# Antibody Fv variants against a TusA family sulfurtransferase

The target was a sulfurtransferase TusA family protein from Endobacter medicaginis.

Target sequence: MQRMDPLLDLTAERCPMTFVRVRLALDSLPAPATLHVRLRDPQAVGNVTRSATALGCTVSAAAPRDDGDAVLTIRKPISSRQTG

Starting Fv, numbered sequentially along each chain: VH: EVKLHQSGAELVNPGASVKISCKAPGYNVAELLLEWVKQRPGHGLEWIGEIYALYNVINYNEKFKDKATFTADTSSNTAYMQLSSLTSDDSAVYYCAKQAFKYWGQGTTVTVSS VL: DIELTQSPSSMYASLGERVTITCKASQDIMKLLNWFQQKPGKSPKTLIYHTSKLKDGVPSRFSGSGSGQDYSLIISSLEFEDMGIYYCLQLFDLPLTFGGGTKLELK

Co-folded model of the target and the binder:
Amino acid sequence: MQRMDPLLDLTAERCPMTFVRVRLALDSLPAPATLHVRLRDPQAVGNVTRSATALGCTVSAAAPRDDGDAVLTIRKPISSRQTG
Amino acid sequence: EVKLHQSGAELVNPGASVKISCKAPGYNVAELLLEWVKQRPGHGLEWIGEIYALYNVINYNEKFKDKATFTADTSSNTAYMQLSSLTSDDSAVYYCAKQAFKYWGQGTTVTVSS
Amino acid sequence: DIELTQSPSSMYASLGERVTITCKASQDIMKLLNWFQQKPGKSPKTLIYHTSKLKDGVPSRFSGSGSGQDYSLIISSLEFEDMGIYYCLQLFDLPLTFGGGTKLELK
Repeated sequence: MQRMDPLLDLTAERCPMTFVRVRLALDSLPAPATLHVRLRDPQAVGNVTRSATALGCTVSAAAPRDDGDAVLTIRKPISSRQTG
Repeated sequence: EVKLHQSGAELVNPGASVKISCKAPGYNVAELLLEWVKQRPGHGLEWIGEIYALYNVINYNEKFKDKATFTADTSSNTAYMQLSSLTSDDSAVYYCAKQAFKYWGQGTTVTVSS
Repeated sequence: DIELTQSPSSMYASLGERVTITCKASQDIMKLLNWFQQKPGKSPKTLIYHTSKLKDGVPSRFSGSGSGQDYSLIISSLEFEDMGIYYCLQLFDLPLTFGGGTKLELK
């Protein structure tokens, strides 16, 4: 089975490093792509969601995990520069 | 995309509380990171905080943590900000916003009587 | 807290003029900066997100640039409907903070 959607576990990280790592992961992915991010720090949940959205991604939420961790699904859109 | 819809203007007495609603037609408000903003004449825009109800995440600006309380009601699909112990300094226009502030509500004017 | 300093605080400009408004952050905000326009009695309207990305429906005469601590909003050829107050917002770290605004008035 081929895994197309990477998971980034940032439960040991805090703001603003959580966003820095998400940004690096998103930059390394083609467009379009999906990245899953696991977070524990409530401020990081807000920051990653807001920052990824500000970068032009869409963020959807899955139901919270049993341990209380959040898993965000970040979708990198098709590039706005189609031909360039 | 459908705009955020806020409750109407409020005229309230000092010391009272007020509850401002925010709806996002076509969305489940619990699945949105919702932002709350205050605007007073001459004071610009101030971030009050944010709520991501699905994850039980609420982040307040320290300046407002004893003033504002965010909730989301899944049965009515409505987000709320309650402002307590109102003073004249709380007279302002209050906005909700979503998607990293790409979309704003129309604003709710709160006037605290003198 | 990250402080955003907008310049100028107010200005007059003529129709067709090129207008530049700046926003300086007290630290690197990694391009996580939005620009808004607000007209009297109206809610803020987002023009640009992530420094330079034009929101759908915003006229192409608006553009943004910058990196690190220094950011600019440019109106290439001022139109009458562009009068109002312009704000920047950093989305890098909590608490989120707005610039003090730039009032743009017709000369």

Nothing was measured in the laboratory, and all structures and effects on binding were computed.

## Light-chain L94S

Light-chain Leu94, in CDR-L3, packed against target Gln43. Predicted affinity for the L94S variant went up, and it became the current lead. Serine only grazed target Gln43 and Arg50. A small polar residue probably suited these polar neighbours better than leucine did.

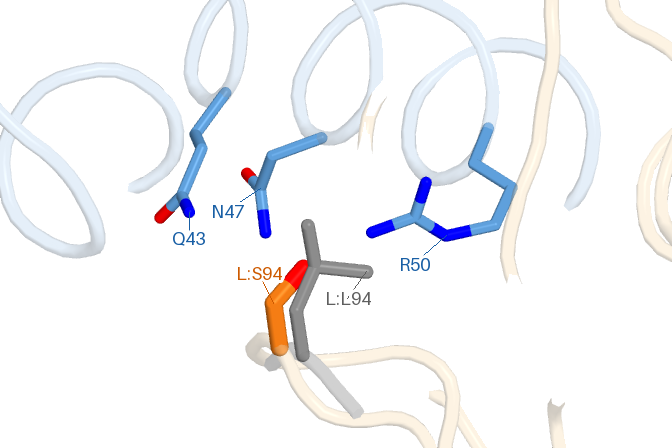
Light-chain L94S, with the old side chain gray, the new one orange, and target Gln43, Asn47 and Arg50 blue. Dashes in these pictures mark polar contacts in a single prediction; the discussion ignores those that don't recur across predictions.

## Light-chain M30F

Light-chain Met30, in CDR-L1, lay against target Phe19, Val20 and Arg23, and its backbone hydrogen-bonded to Arg23. Compared with the current lead, M30F produced roughly equivalent predicted binding and was not kept. Phenylalanine retained only the Val20 contact, suggesting that the others contributed little.

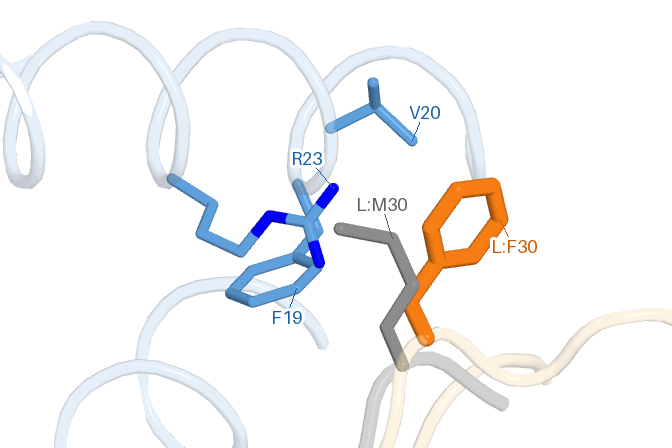
Light-chain M30F with target Phe19, Val20 and Arg23.

## Heavy-chain E31M

Heavy-chain Glu31, in CDR-H1, had no stable contact with the target. Introducing E31M left modelled binding essentially intact, and the lead stood. Methionine brushed target Ala61, and heavy-chain Glu35 gained packing against target Arg50. Position 31 was probably too peripheral to bury much hydrophobic surface.

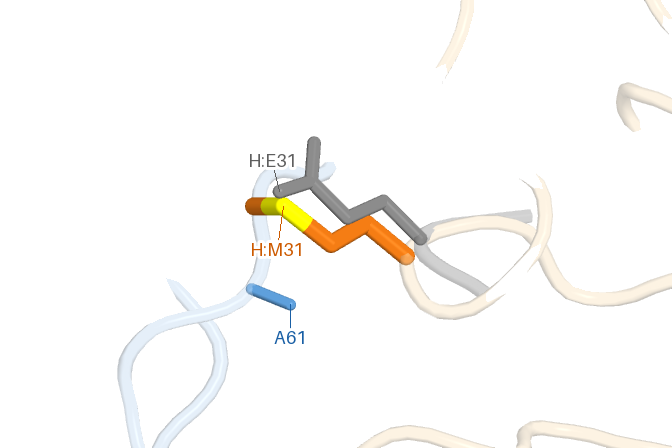
Heavy-chain E31M with target Ala61.

## Heavy-chain Q99S

Heavy-chain Gln99, in CDR-H3, made only glancing contact with target Thr53. Q99S rendered the binder about as potent as the current lead in the predictions and was set aside. Serine touched Thr53 just as lightly, so the longer side chain had apparently added little.

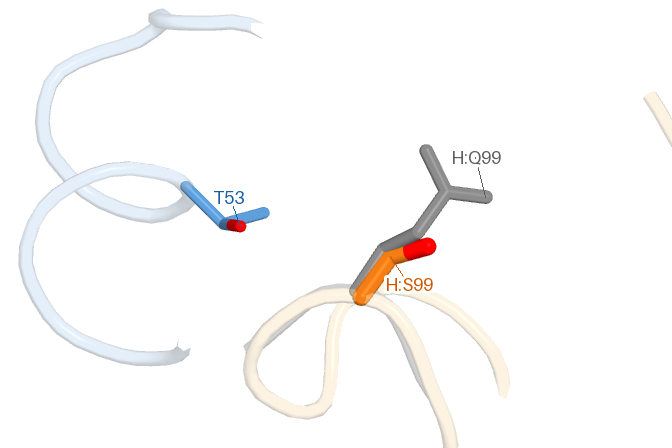
Heavy-chain Q99S with target Thr53.

## Heavy-chain L33D

Heavy-chain Leu33, in CDR-H1, packed on Gly46, Thr49 and Arg50 of a target helix. L33D sharply reduced predicted binding and was discarded. Aspartate kept only a faint contact with Thr49. Nearby contacts shifted: heavy-chain Tyr52 moved from target Val45 to Gly46, heavy-chain Leu54 left target Pro64, and heavy-chain Tyr55 lost its hydrogen bond to target Ala62. The likely cost was replacing a hydrophobic cover for the helix with a short, charged group that favors water.

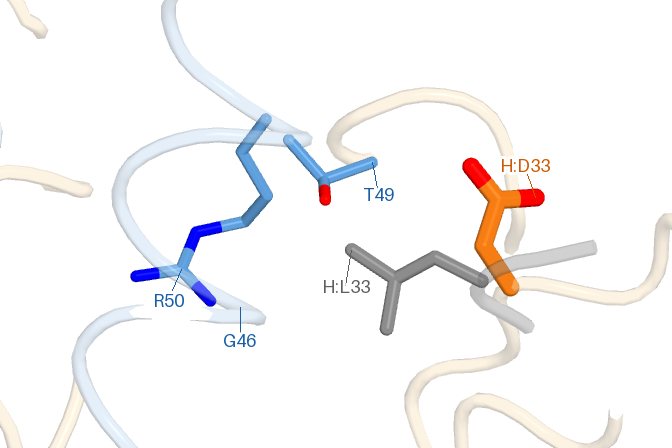
Heavy-chain L33D with target Gly46, Thr49 and Arg50.

## Light-chain S52G

Light-chain Ser52, in CDR-L2, formed no persistent contact with the target. The computed binding verdict for S52G was steady, and serine was retained. Glycine made no lasting contact either, consistent with a position outside the interface.

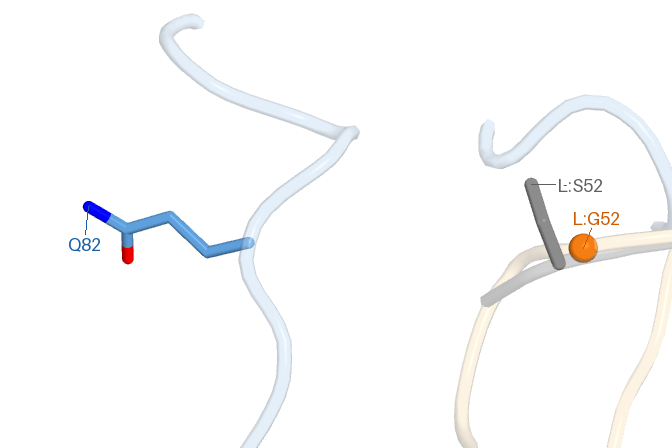
Light-chain S52G with target Gln82.

## Light-chain L91K

Light-chain Leu91, in CDR-L3, lightly touched target Asn47, Arg50 and Ser51. Predicted affinity for the L91K variant fell steeply, and the change was rejected. The complex could not be modelled reliably, leaving the new contacts unknown. A positive charge beside Arg50, with little room for solvation, was a plausible cause.

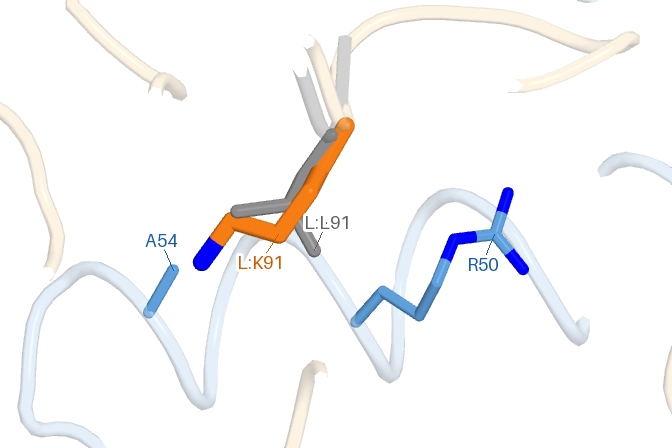
Light-chain L91K with target Arg50 and Ala54.

## Heavy-chain A100L

Heavy-chain Ala100, in CDR-H3, sat against target Arg50, Thr53 and Ala54. Relative to the current lead, A100L produced far looser predicted binding and was dropped. No trustworthy binding arrangement emerged. The space against the helix may have fitted a methyl group but not a leucine side chain.

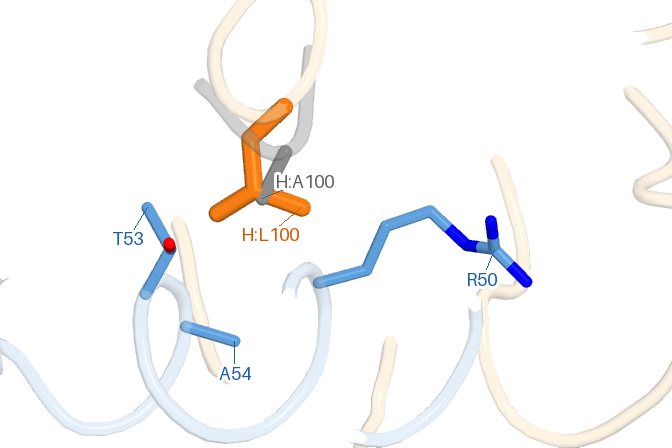
Heavy-chain A100L with target Arg50, Thr53 and Ala54.

## Heavy-chain Y55H

Heavy-chain Tyr55, in CDR-H2, packed on target Ala61, Pro64, Ala70 and Leu72 and hydrogen-bonded to the backbone of Ala62 and Val71. Introducing Y55H left predicted binding about the same, and the lead was unchanged. Histidine kept Ala61, Ala70 and Leu72 but formed neither hydrogen bond, and heavy-chain Leu54 lost target Pro64. Those bonds therefore appeared dispensable.

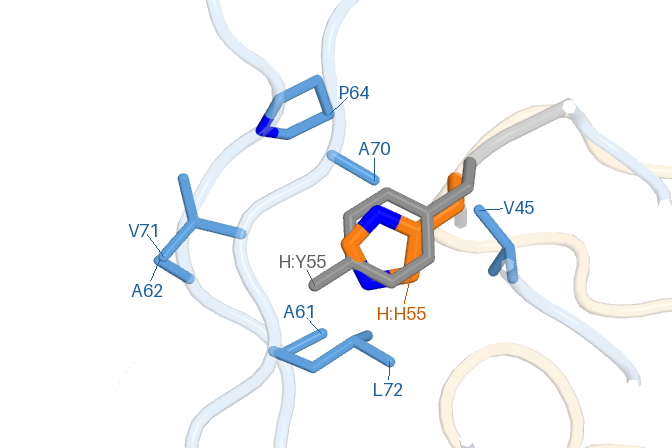
Heavy-chain Y55H with target Val45, Ala61, Ala62, Pro64, Ala70, Val71 and Leu72.

## Heavy-chain L54D

Heavy-chain Leu54, in CDR-H2, rested on target Ala61 and Pro64. L54D left the binder's expected potency close to that of the current lead and was not adopted. Aspartate just reached Pro64, while heavy-chain Tyr55 gained contact with target Val45. This position was probably exposed enough for a charge to stay hydrated.

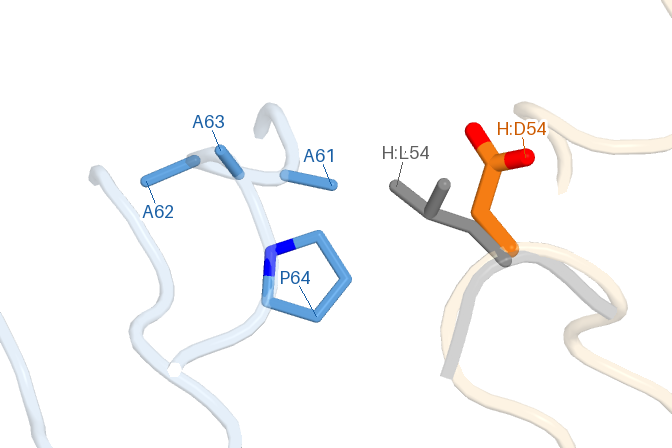
Heavy-chain L54D with target Ala61, Ala62, Ala63 and Pro64.

## Light-chain L91I

Light-chain Leu91 was still in loose contact with target Asn47, Arg50 and Ser51. L91I boosted predicted binding, and this variant, which also carried L94S, became the current lead. Isoleucine lightly touched target Arg50, Ser51 and Ala54, and light-chain Asp93 gained a hydrogen bond to target Asn47. Unlike lysine, isoleucine kept the site nonpolar, and its branching near the backbone may have positioned the loop more favorably.

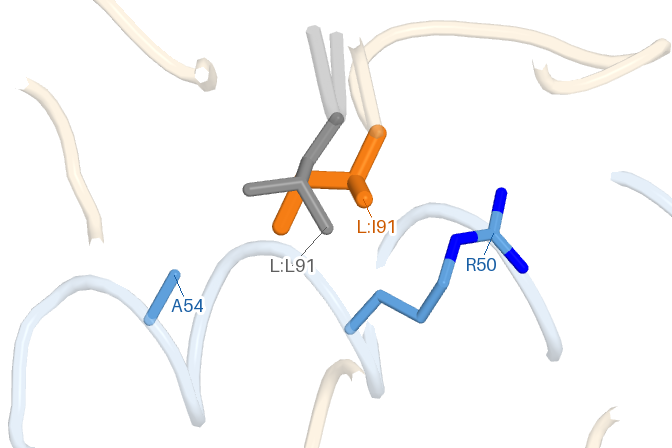
Light-chain L91I with target Arg50 and Ala54.

## Heavy-chain Y55F

In the current lead, heavy-chain Tyr55 packed on target Ala70 and Leu72 and hydrogen-bonded to the backbone of Ala62 and Val71. Computed binding improved with Y55F, which was carried forward. Phenylalanine gave up the hydrogen bonds and packed on target Val45, Ala61, Ala70 and Leu72. The light-chain Ser94 backbone gained hydrogen bonds to target Gln43 and Asn47, while heavy-chain Leu33 lost target Arg50. This hydrophobic patch seemed to prefer a nonpolar side chain to tyrosine or histidine.

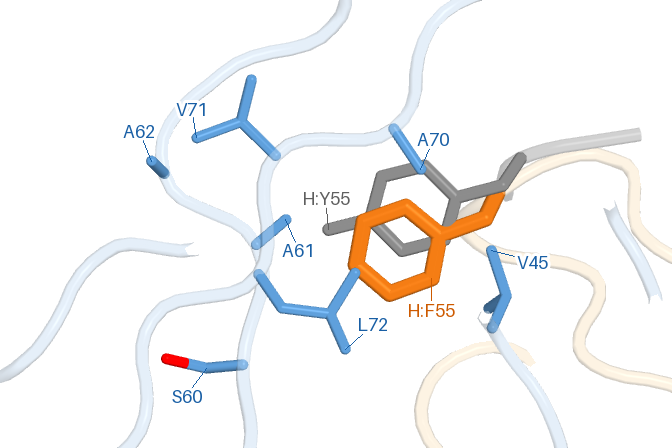
Heavy-chain Y55F with target Val45, Ser60, Ala61, Ala62, Ala70, Val71 and Leu72.

## Heavy-chain E35H

Heavy-chain Glu35, in CDR-H1, formed a salt bridge with target Arg50. Predicted affinity for the E35H variant went down, so glutamate stayed. Histidine packed against Arg50 without the charge pairing, and light-chain Asp93 and Ser94 lost hydrogen bonds to target Gln43, as did Ser94 to target Asn47. Some packing was gained elsewhere, but it apparently could not replace these polar interactions.

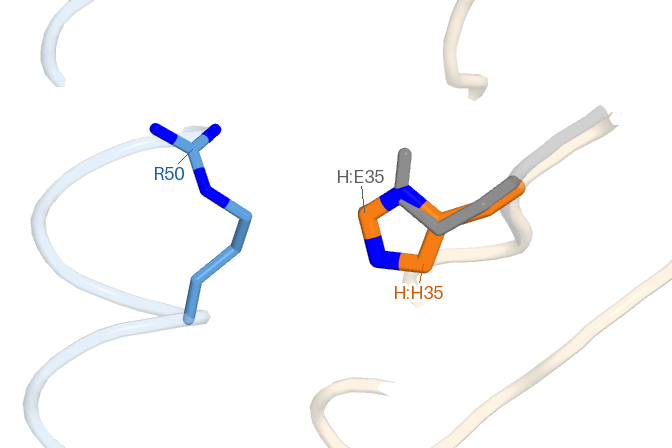
Heavy-chain E35H with target Arg50.

## Heavy-chain Q99E

Heavy-chain Gln99 still only skimmed target Thr53. Against the current lead, Q99E produced comparable predicted binding and was not retained. Glutamate packed on Thr53, and light-chain Ile91 settled against target Arg50, but no new salt bridge formed. As with serine, the position seemed indifferent to the polar residue it held.

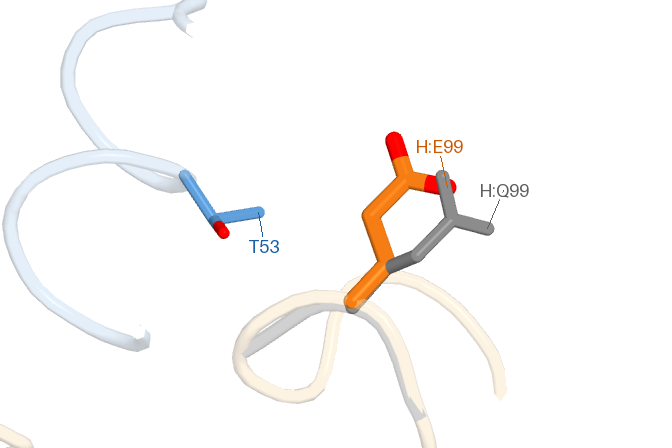
Heavy-chain Q99E with target Thr53.

## Heavy-chain F55I

Heavy-chain Phe55 covered target Val45, Ala61, Ala70 and Leu72. Introducing F55I raised predicted binding, and the variant became the current lead. Isoleucine packed only on Ala61. Heavy-chain Tyr52 also lost target Val45 and Thr49, and heavy-chain Leu54 lost Ala61. The result fitted a preference for nonpolar residues here, but the reduced contacts did not explain the gain.

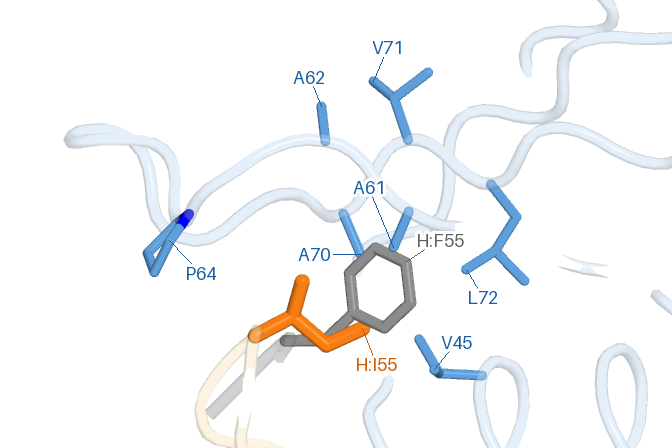
Heavy-chain F55I with target Val45, Ala61, Ala62, Pro64, Ala70, Val71 and Leu72.

## Final design

The best design combined light-chain L94S and L91I with heavy-chain Y55I, reached through phenylalanine. It was predicted to bind far better than the starting Fv, and its interface was modelled with confidence.

Final sequence: VH: EVKLHQSGAELVNPGASVKISCKAPGYNVAELLLEWVKQRPGHGLEWIGEIYALINVINYNEKFKDKATFTADTSSNTAYMQLSSLTSDDSAVYYCAKQAFKYWGQGTTVTVSS VL: DIELTQSPSSMYASLGERVTITCKASQDIMKLLNWFQQKPGKSPKTLIYHTSKLKDGVPSRFSGSGSGQDYSLIISSLEFEDMGIYYCLQIFDSPLTFGGGTKLELK

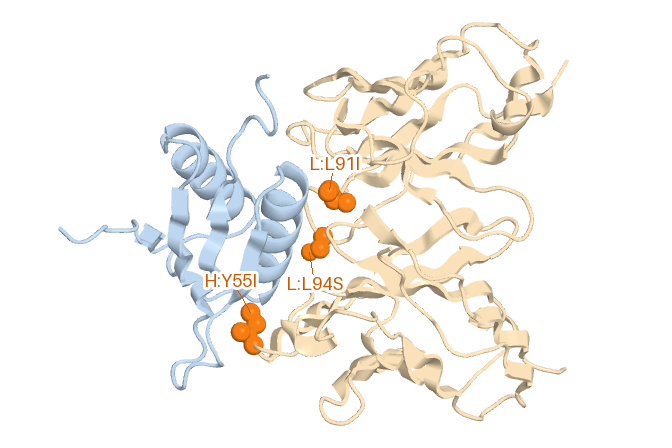
The final complex, with the target pale blue, the binder pale orange and side chains that differ from the start as orange spheres.

## What the predictions favored

The modelled interface centred on the target helix bearing Arg50, which formed salt bridges with heavy-chain Glu35 and Glu50, though only Glu35 was varied. Around it, the predictions favored an acid at heavy-chain 35, a hydrophobic residue at heavy-chain 33, a small one at heavy-chain 100 and isoleucine at light-chain 91.

Near target Gln43 and Asn47, they favored serine at light-chain 94, which ended up hydrogen-bonding to Gln43 alongside light-chain Asp93. Near target Ala61, they favored a nonpolar residue at heavy-chain 55, with isoleucine the best of those tried. Heavy-chain 31, 54 and 99 and light-chain 30 and 52 tolerated the changes tested without clear benefit.

The changes to avoid, by these predictions, were aspartate at heavy-chain 33, lysine at light-chain 91, added bulk at heavy-chain 100 and, less severely, loss of the heavy-chain Glu35 salt bridge.